# Fitting a nanobody to a bacterial DUF5675 protein

An arginine brings positive charge to a largely hydrophobic set of strands on the target, a bacterial DUF5675 domain-containing protein. Loops bearing prolines complete the site.

Target sequence: MNFIRVIIARRYEIHQTPGSLYVFDHDRAIANVKTLELPWLNNIRRESCIPPGTYDCERFDHPRMGQCWLLNDVPDRSEIMIHAGNFASGKKVDIEGCIMPGLRFIDINLDGNLDVADSVKAMNILRAILPDKFKLTIL

Starting nanobody (VHH): QVQLQESGGGLVQPGGSLRLSCAASGSISSFDVIGWYRQAPGKQRELVAAIFSDGATFYADSVKGRFTISRDNAKNTVYLQMNSLKPEDTAVYYCTALVRGEYVAYWGQGTQVTVSS

Structure prediction before any mutation:
């Protein structure tokens, strides 16, 4: 029986959206990782993070990135996923406002924007505990 | 559509208590989650506590054990009981809600909490 619930609590900044992702089993928090998304720019494709709301997520085996989760029915967006990523700061954006988990924030490329570190390690934590399907609430 | 109105803020000494209220114009049983953010001067807004439609709760580490979120469905109101208040709890506190099936967050206007001796 699957009682896993995931929330992301965002901090909306001008150039990016850092956040904290929490995994609950029933009422008990069992994991907490950082996330990084694009800034909120009115849901514009390739430029904006996705709207706040509750989304159905399902496991997706990406040919390049491996196991990740696809968010279903995102308004006006396609291929929004939770996956490992290097940077969200302006130069390369994975498809259309994905969510990149990590263990800490750091300005790796010294451009004044934060990046997430240890994204693969954070994904492995999530891969170990998240089911094939779960609900994600983004605040 | 949904309107959120916070109340219960004020000035309190360290170690004191306050109870914030968030009254909603619609039935809170239709909300996926109702929560409280706070924003201190010169800082970014942070999630403090949340209560989900099934009764599950979330608390930031900085407030665990001191704050309790609860709801009264008959009054369409969510409460934040804040005990053992500290100067670092000084902030404007905002109620926020997600309605099931909607993709927009509703926000109240905020209520000031000041913890000072």
């Amino acid at each position: 029986m699957n009682f896993i619930r995931v929330i992301i609590a965002r901090r909306y900044e001008i150039h990016q959206t850092p956040g904290s992702l929490y995994v609950f089993d029933h009422d008990r928090a069992i994991a907490n990782v950082k996330t990084l998304e694009l800034p909120w720019l009115n849901n514009i494709r390739r430029e904006s993070c996705i709207p706040p709301g509750t989304y159905d997520c399902e496991r997706f085996d990406h040919p390049r990135m491996g196991q990740c989760w696809l968010l279903n029915d995102v308004p006006d967006r396609s291929e929004i996923m939770i996956h490992a990523g290097n940077f969200a700061s302006g130069k390369k954006v994975d498809i259309e406002g994905c969510i990149m988990p990590g263990l800490r924030f750091i300005d790796i490329n010294l451009d004044g924007n934060l990046d997430v570190a240890d994204s693969v390690k954070a994904m492995n934590i999530l891969r170990a505990i998240l089911p094939d399907k779960f609900k994600l609430t983004i605040l | 559509q949904v309107q959120l109105q916070e109340s219960g803020g004020g000035l309190v000494q360290p170690g004191g208590s306050l109870r914030l209220s968030c009254a909603a114009s619609g039935s809170i049983s239709s909300f996926d989650v109702i929560g409280w953010y706070r924003q201190a001067p010169g800082k970014q807004r942070e999630l403090v506590a949340a209560i989900f439609s099934d009764g599950a709760t979330f608390y930031a580490d900085s407030v665990k054990g001191r704050f309790t979120i609860s709801r009264d469905n008959a009054k369409n109101t969510v409460y934040l009981q804040m005990n053992s208040l500290k100067p670092e709890d000084t902030a404007v506190y905002y109620c926020t809600a997600l309605v099931r099936g909607e993709y927009v967050a509703y926000w109240g206007q905020g209520t000031q909490v000041t913890v000072s001796s």

Numbering runs sequentially along each chain, and residues belong to the binder unless marked as the target's. All structures and binding effects here are computed, not measured, and may be mistaken. Each step mutates the current lead, initially the starting nanobody.

## Step 1: V33L and F52N

Does V33L with F52N improve on the current lead? No, predicted binding declines sharply.

In CDR1, V33 only grazes target T137 and L139, while F52 in CDR2 rests against target R5, I7 and T137. The variant cannot be placed reliably. Small, polar asparagine may cover those strands poorly, though the larger leucine could share the blame.

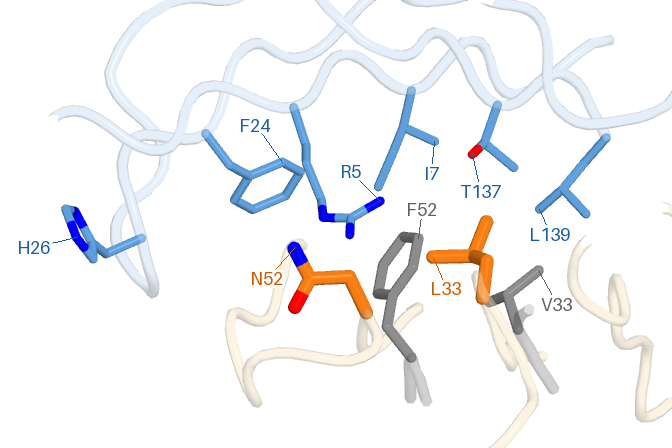
F52N and V33L near target R5, I7, T137 and L139, with old side chains gray, new ones orange and target residues blue. These views use one predicted model apiece and draw its polar contacts as dashes; the text counts only contacts that most of the models share.

## Step 2: D54Y and T57V

Does the D54Y and T57V variant retain, exceed or fall short of the current lead's binding? It is predicted to fall short.

Within CDR2, D54 forms a salt bridge with target R5, and T57 brushes target F24. No dependable pose emerges afterward. Tyrosine cannot supply the negative charge, a plausible cost that is not separable from that of T57V.

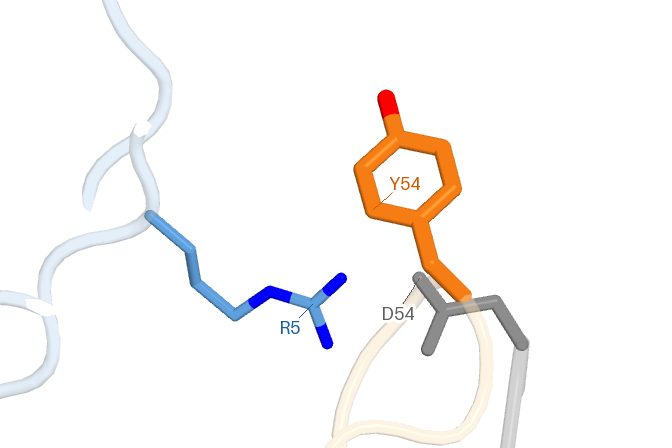
D54Y beside target R5, with the variant laid onto the earlier pose.

## Step 3: F52E and F58V

Is binding enhanced by F52E with F58V? No, modelled binding is greatly diminished.

These CDR2 rings cover the strands, F52 at target R5, I7 and T137, and F58 at target Y22 and F24. The variant's position is uncertain. Glutamate could attract the arginine, but that apparently cannot compensate for removing both aromatic surfaces.

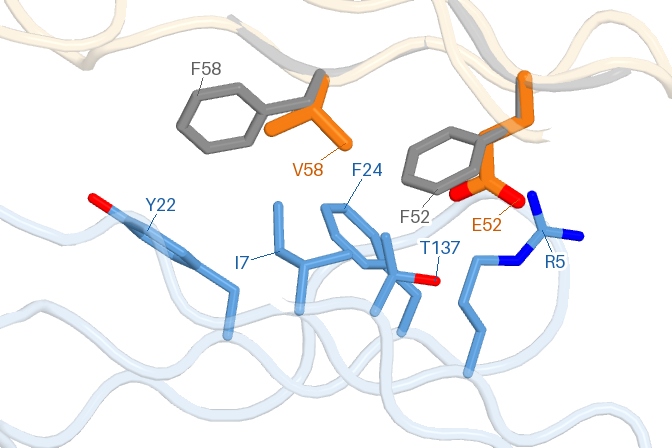
F52E and F58V overlaid on the earlier pose, near target R5, I7, Y22 and F24.

## Step 4: Y59K and Y103R

Do Y59K and Y103R make the association less stable? No, it is predicted to become more stable, and both mutations enter the current lead.

In CDR3, R103 keeps the tyrosine's contacts with target P51, Y55 and P75 and adds a hydrogen bond to the backbone of target T54. Arginine's long stem and hydrogen-donating tip seem to suit this mix of rings and backbone. Position 59 in CDR2 has no lasting contact before or after, though it may contribute indirectly.

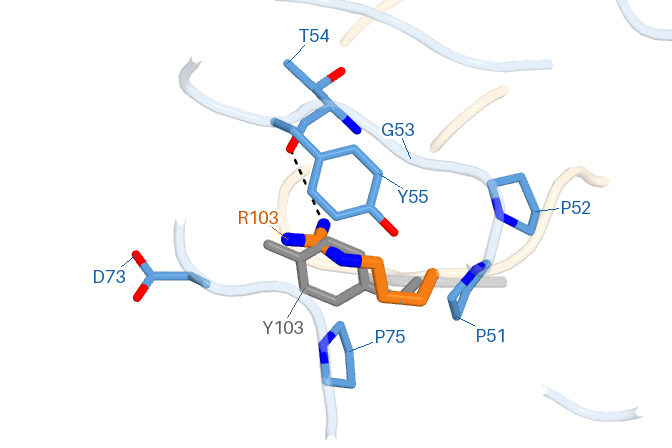
Y103R among target P51, T54, Y55 and P75.

## Step 5: F58W and V104Y

Would F58W with V104Y hurt binding? Yes, binding is expected to suffer badly.

F58 lies against target Y22 and F24, whereas V104 in CDR3 skims target P52. The variant finds no convincing placement. Both side chains grow, so crowding at either position is possible.

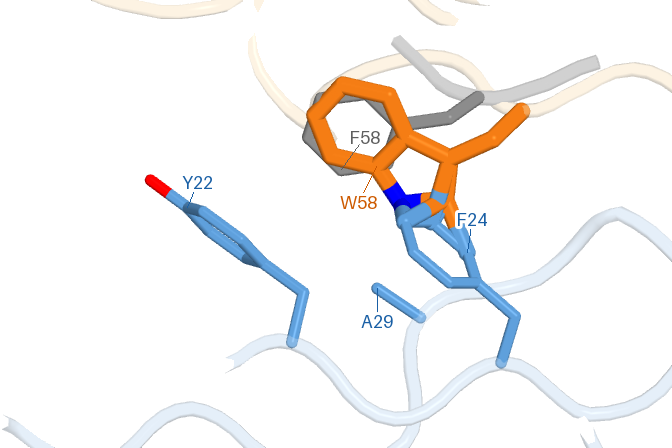
F58W beside target Y22, F24 and A29.

## Step 6: T96P and L98E

Compared with the current lead, does the T96P and L98E version bind better? No, computed binding drops steeply.

In CDR3, T96 lightly touches target L139, and L98 sits against target G53 and L139. With no trustworthy new pose, the cause is open: proline may distort the loop's base, or glutamate may put charge on a nonpolar patch.

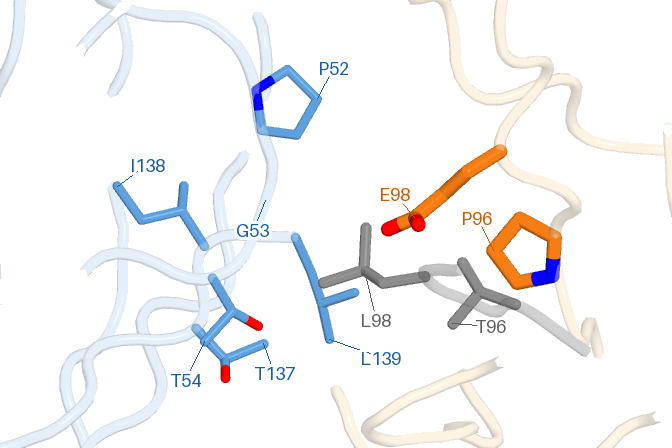
L98E and T96P superposed on the earlier pose, near target G53 and L139.

## Step 7: F52Y and T57K

Does F52Y with T57K match, exceed or trail the current lead? Its predicted binding exceeds the lead's, and both mutations carry forward.

Y52 keeps the ring against target R5 and I7, reaches target F24 and hydrogen-bonds to target T137. Position 57 goes from grazing target D27 to a hydrogen bond between their backbones. A56 also settles against target R5, and T96 against target L139. Adding a hydroxyl while preserving the ring plausibly helps, but neither mutation is tested alone.

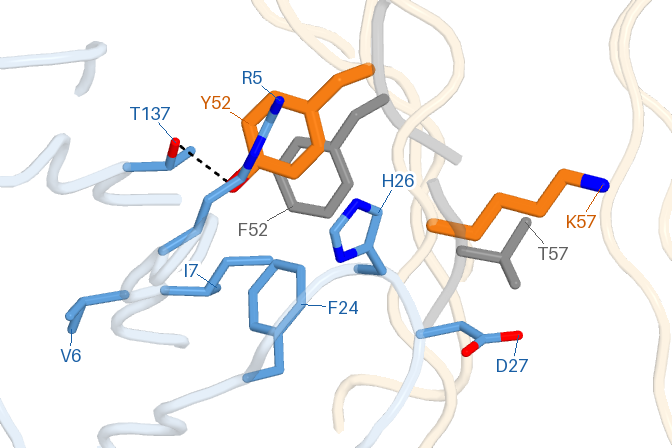
F52Y and T57K with target R5, I7, F24, D27 and T137.

## Step 8: F58N and L98R

Do F58N and L98R enhance binding? No, it is predicted to be much diminished.

In the current lead, F58 covers target I7, Y22 and F24, and L98 meets target P52, G53 and L139. The variant sits differently, with N58 hydrogen-bonding to the backbone of target Y12 and R98 against target I14, H15 and P39. This suggests that one or both hydrophobic side chains help hold the original orientation.

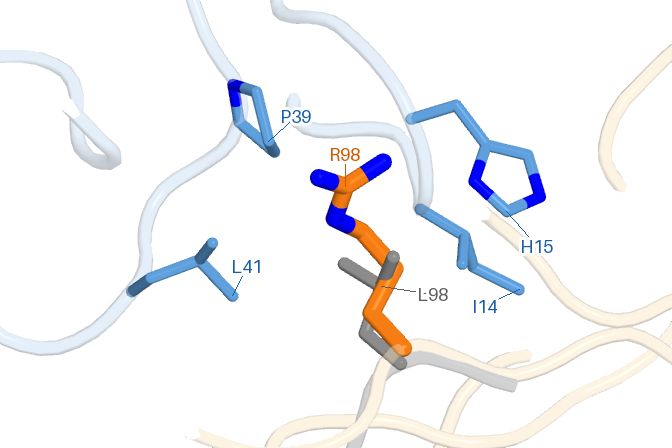
L98R near target I14, H15 and P39, with the old binder laid onto the new pose.

## Step 9: Y52F and R103V

Do Y52F and R103V destabilize the association? Yes, the modelled complex becomes far less stable.

Phenylalanine lacks the hydroxyl that bonds to target T137. Valine cannot reproduce R103's bond to the backbone of target T54 and is probably too short to span target P51, Y55 and P75. The new pose is unresolved, and either loss could matter.

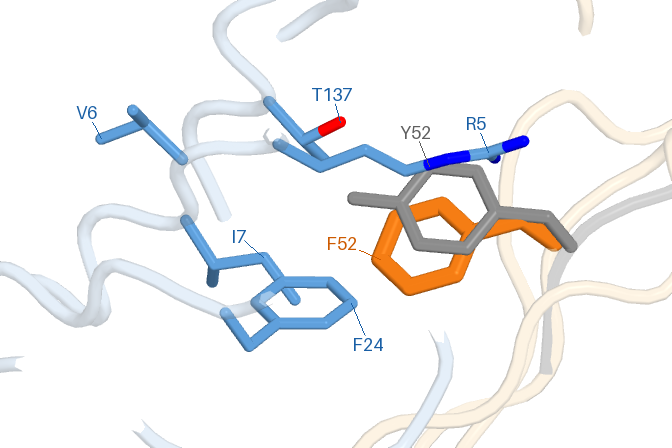
Y52F overlaid on the earlier pose, beside target R5, I7, F24 and T137.

## Step 10: Y52F and D54N

Before Y52F with D54N goes on an order sheet, is any harm expected? Yes, predicted binding suffers severely.

The hydrogen bond to target T137 and the salt bridge to target R5 both disappear, and the binder shifts. F52 now meets target I7, A9, Y22, F24 and L139, while N54 bonds to the backbone of target R10. The original polar contacts may keep CDR2 in register.

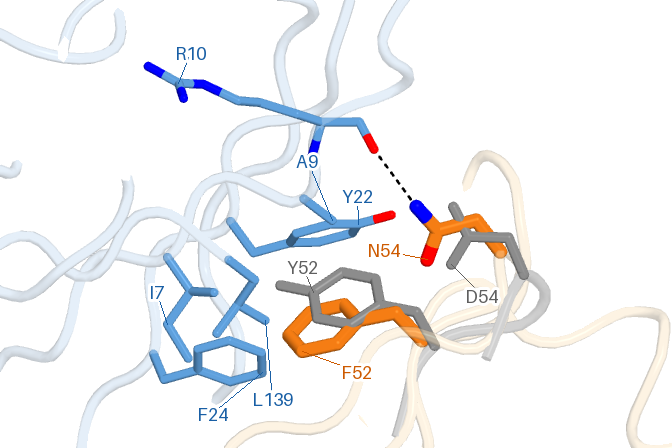
Y52F and D54N near target I7, R10, Y22 and F24, with the old binder superposed on the new pose.

## Step 11: F58S and L98E

Does the F58S and L98E version improve binding? No, computed binding declines greatly.

S58 keeps target F24 but loses target I7 and Y22. E98 stays against target G53 and L139, hydrogen-bonding to target T54 and the backbone of target G53 and T54. Elsewhere, L47 gains target F24 and K59 a backbone bond with target D27, but Y52 loses target F24 and its bond to target T137, and A56 leaves target R5. The new hydrogen bonds apparently do not repay the lost packing.

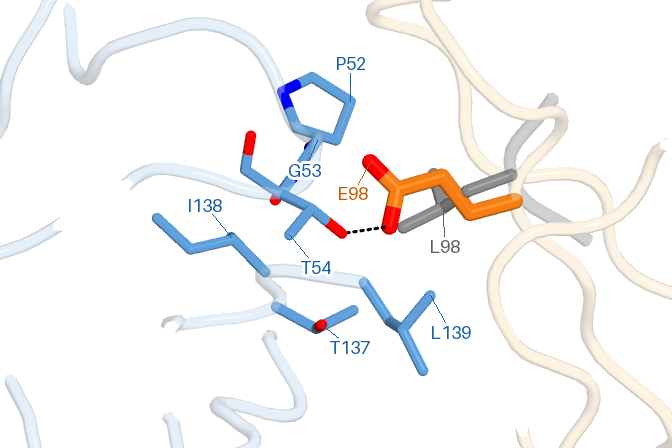
L98E beside target G53, T54 and L139.

## Step 12: D32S and Y52L

Does D32S with Y52L retain, exceed or fall short of the current lead's binding? It falls far short in the prediction.

D32 in CDR1 hydrogen-bonds to target T54, and Y52 spans target R5, I7, F24 and T137. No reliable arrangement is found for the variant. Serine may be too short for the bond, and leucine, although hydrophobic, offers neither a flat ring nor a hydroxyl.

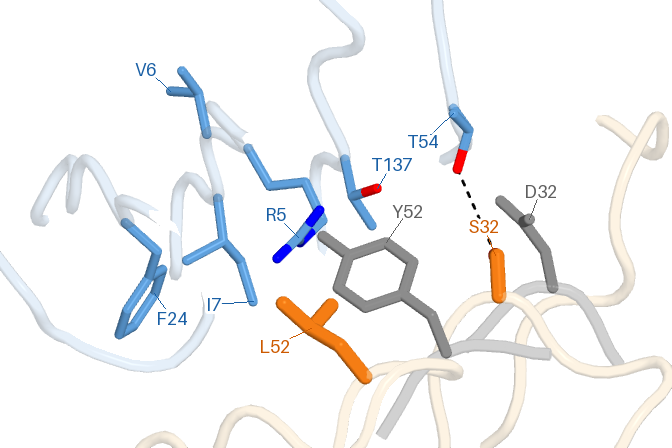
Y52L and D32S with target R5, I7, F24, T54 and T137.

## Step 13: E102P and A105L

Is binding enhanced by E102P and A105L? Yes, predicted binding is enhanced, and both CDR3 mutations join the current lead.

A105 touches target P52, whereas the larger L105 reaches target L139, which also gains L47 as a partner and loses T96. E102 skims target P52 and G53, while P102 makes no persistent contact. R103's backbone partner switches from target T54 to target P52, K59 meets target D27, and R45 loses its bond to the backbone of target R10. Better hydrophobic coverage, a stiffer loop or both could explain the gain.

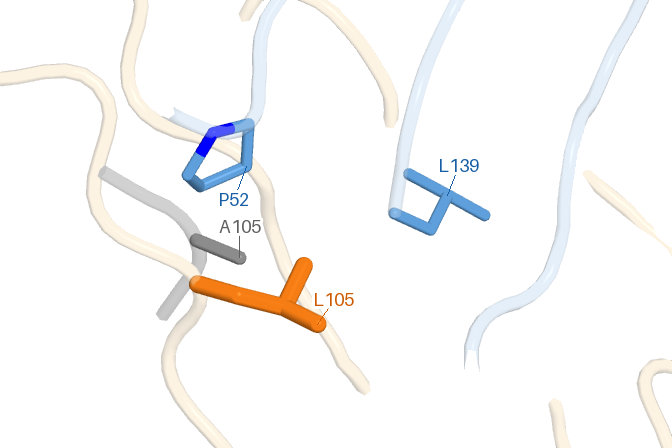
A105L with target P52 and L139.

## Step 14: D32S and R103Y

Do D32S and R103Y make the association less stable? Yes, it is modelled as much less stable.

S32 only brushes target T54, losing the hydrogen bond. Y103 keeps target P51 and P75 but gives up arginine's contact with target Y55 and its hydrogen bonds to that residue and the backbone of target P52. V33 gains contact with target T137, seemingly too little to offset these combined losses.

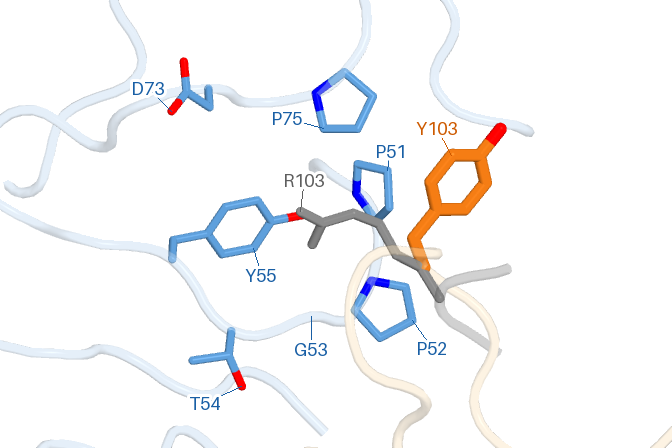
R103Y among target P51, P52, Y55 and P75.

## Step 15: D32L and Y52N

Would D32L with Y52N hurt binding? Yes, a large loss is predicted.

Leucine cannot make D32's hydrogen bond to target T54, and asparagine probably cannot replace Y52's ring across target R5, I7, F24 and T137. The variant's placement is too uncertain to show what happens at either position.

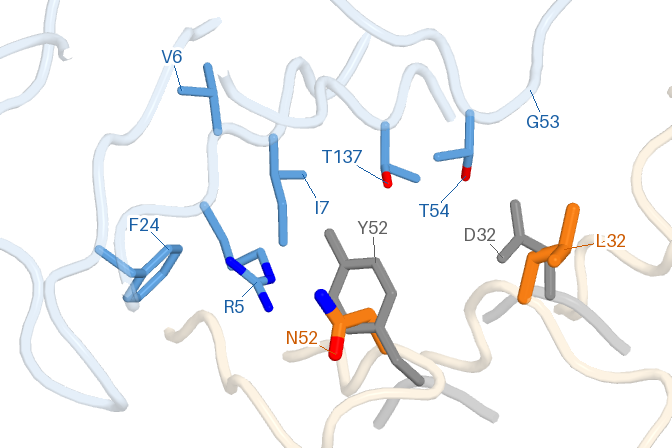
Y52N and D32L near target R5, I7, F24, T54 and T137.

## What the predictions favor

The best design comes from step 13. It carries F52Y, T57K, Y59K, E102P, Y103R and A105L, has a confidently modelled interface, and is predicted to bind far better than the start.

Final sequence: QVQLQESGGGLVQPGGSLRLSCAASGSISSFDVIGWYRQAPGKQRELVAAIYSDGAKFKADSVKGRFTISRDNAKNTVYLQMNSLKPEDTAVYYCTALVRGPRVLYWGQGTQVTVSS

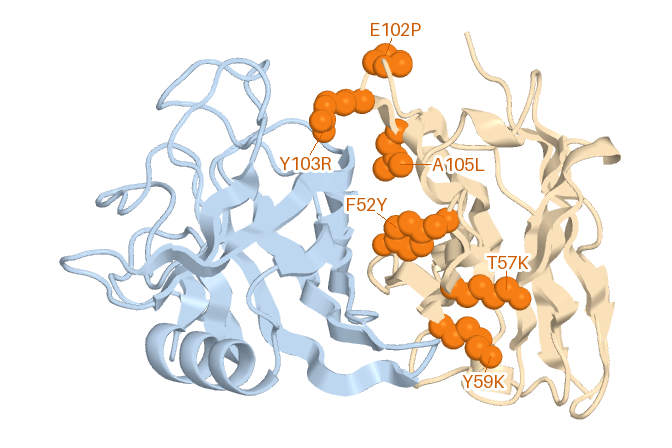
The final complex, with the target pale blue, the binder pale orange and side chains that differ from the start as orange spheres.

On the target's strands, the predictions favor aromatic coverage: tyrosine at binder position 52, bonded to target T137, and phenylalanine at 58, over target I7, Y22 and F24. Around target L139 they favor leucines at 98 and 105, supported by framework Y37 and L47.

The favored polar contacts are D54 with target R5, D32 with target T54, and a long hydrogen donor, R103, along target P51, P52, Y55 and P75. Framework Q44, never mutated, bonds to target R11.

Because mutations come in pairs, these preferences are inferences. The predictions argue against removing the ring at 52, shrinking or enlarging 58, putting charge at 98, shortening 103 or replacing either aspartate.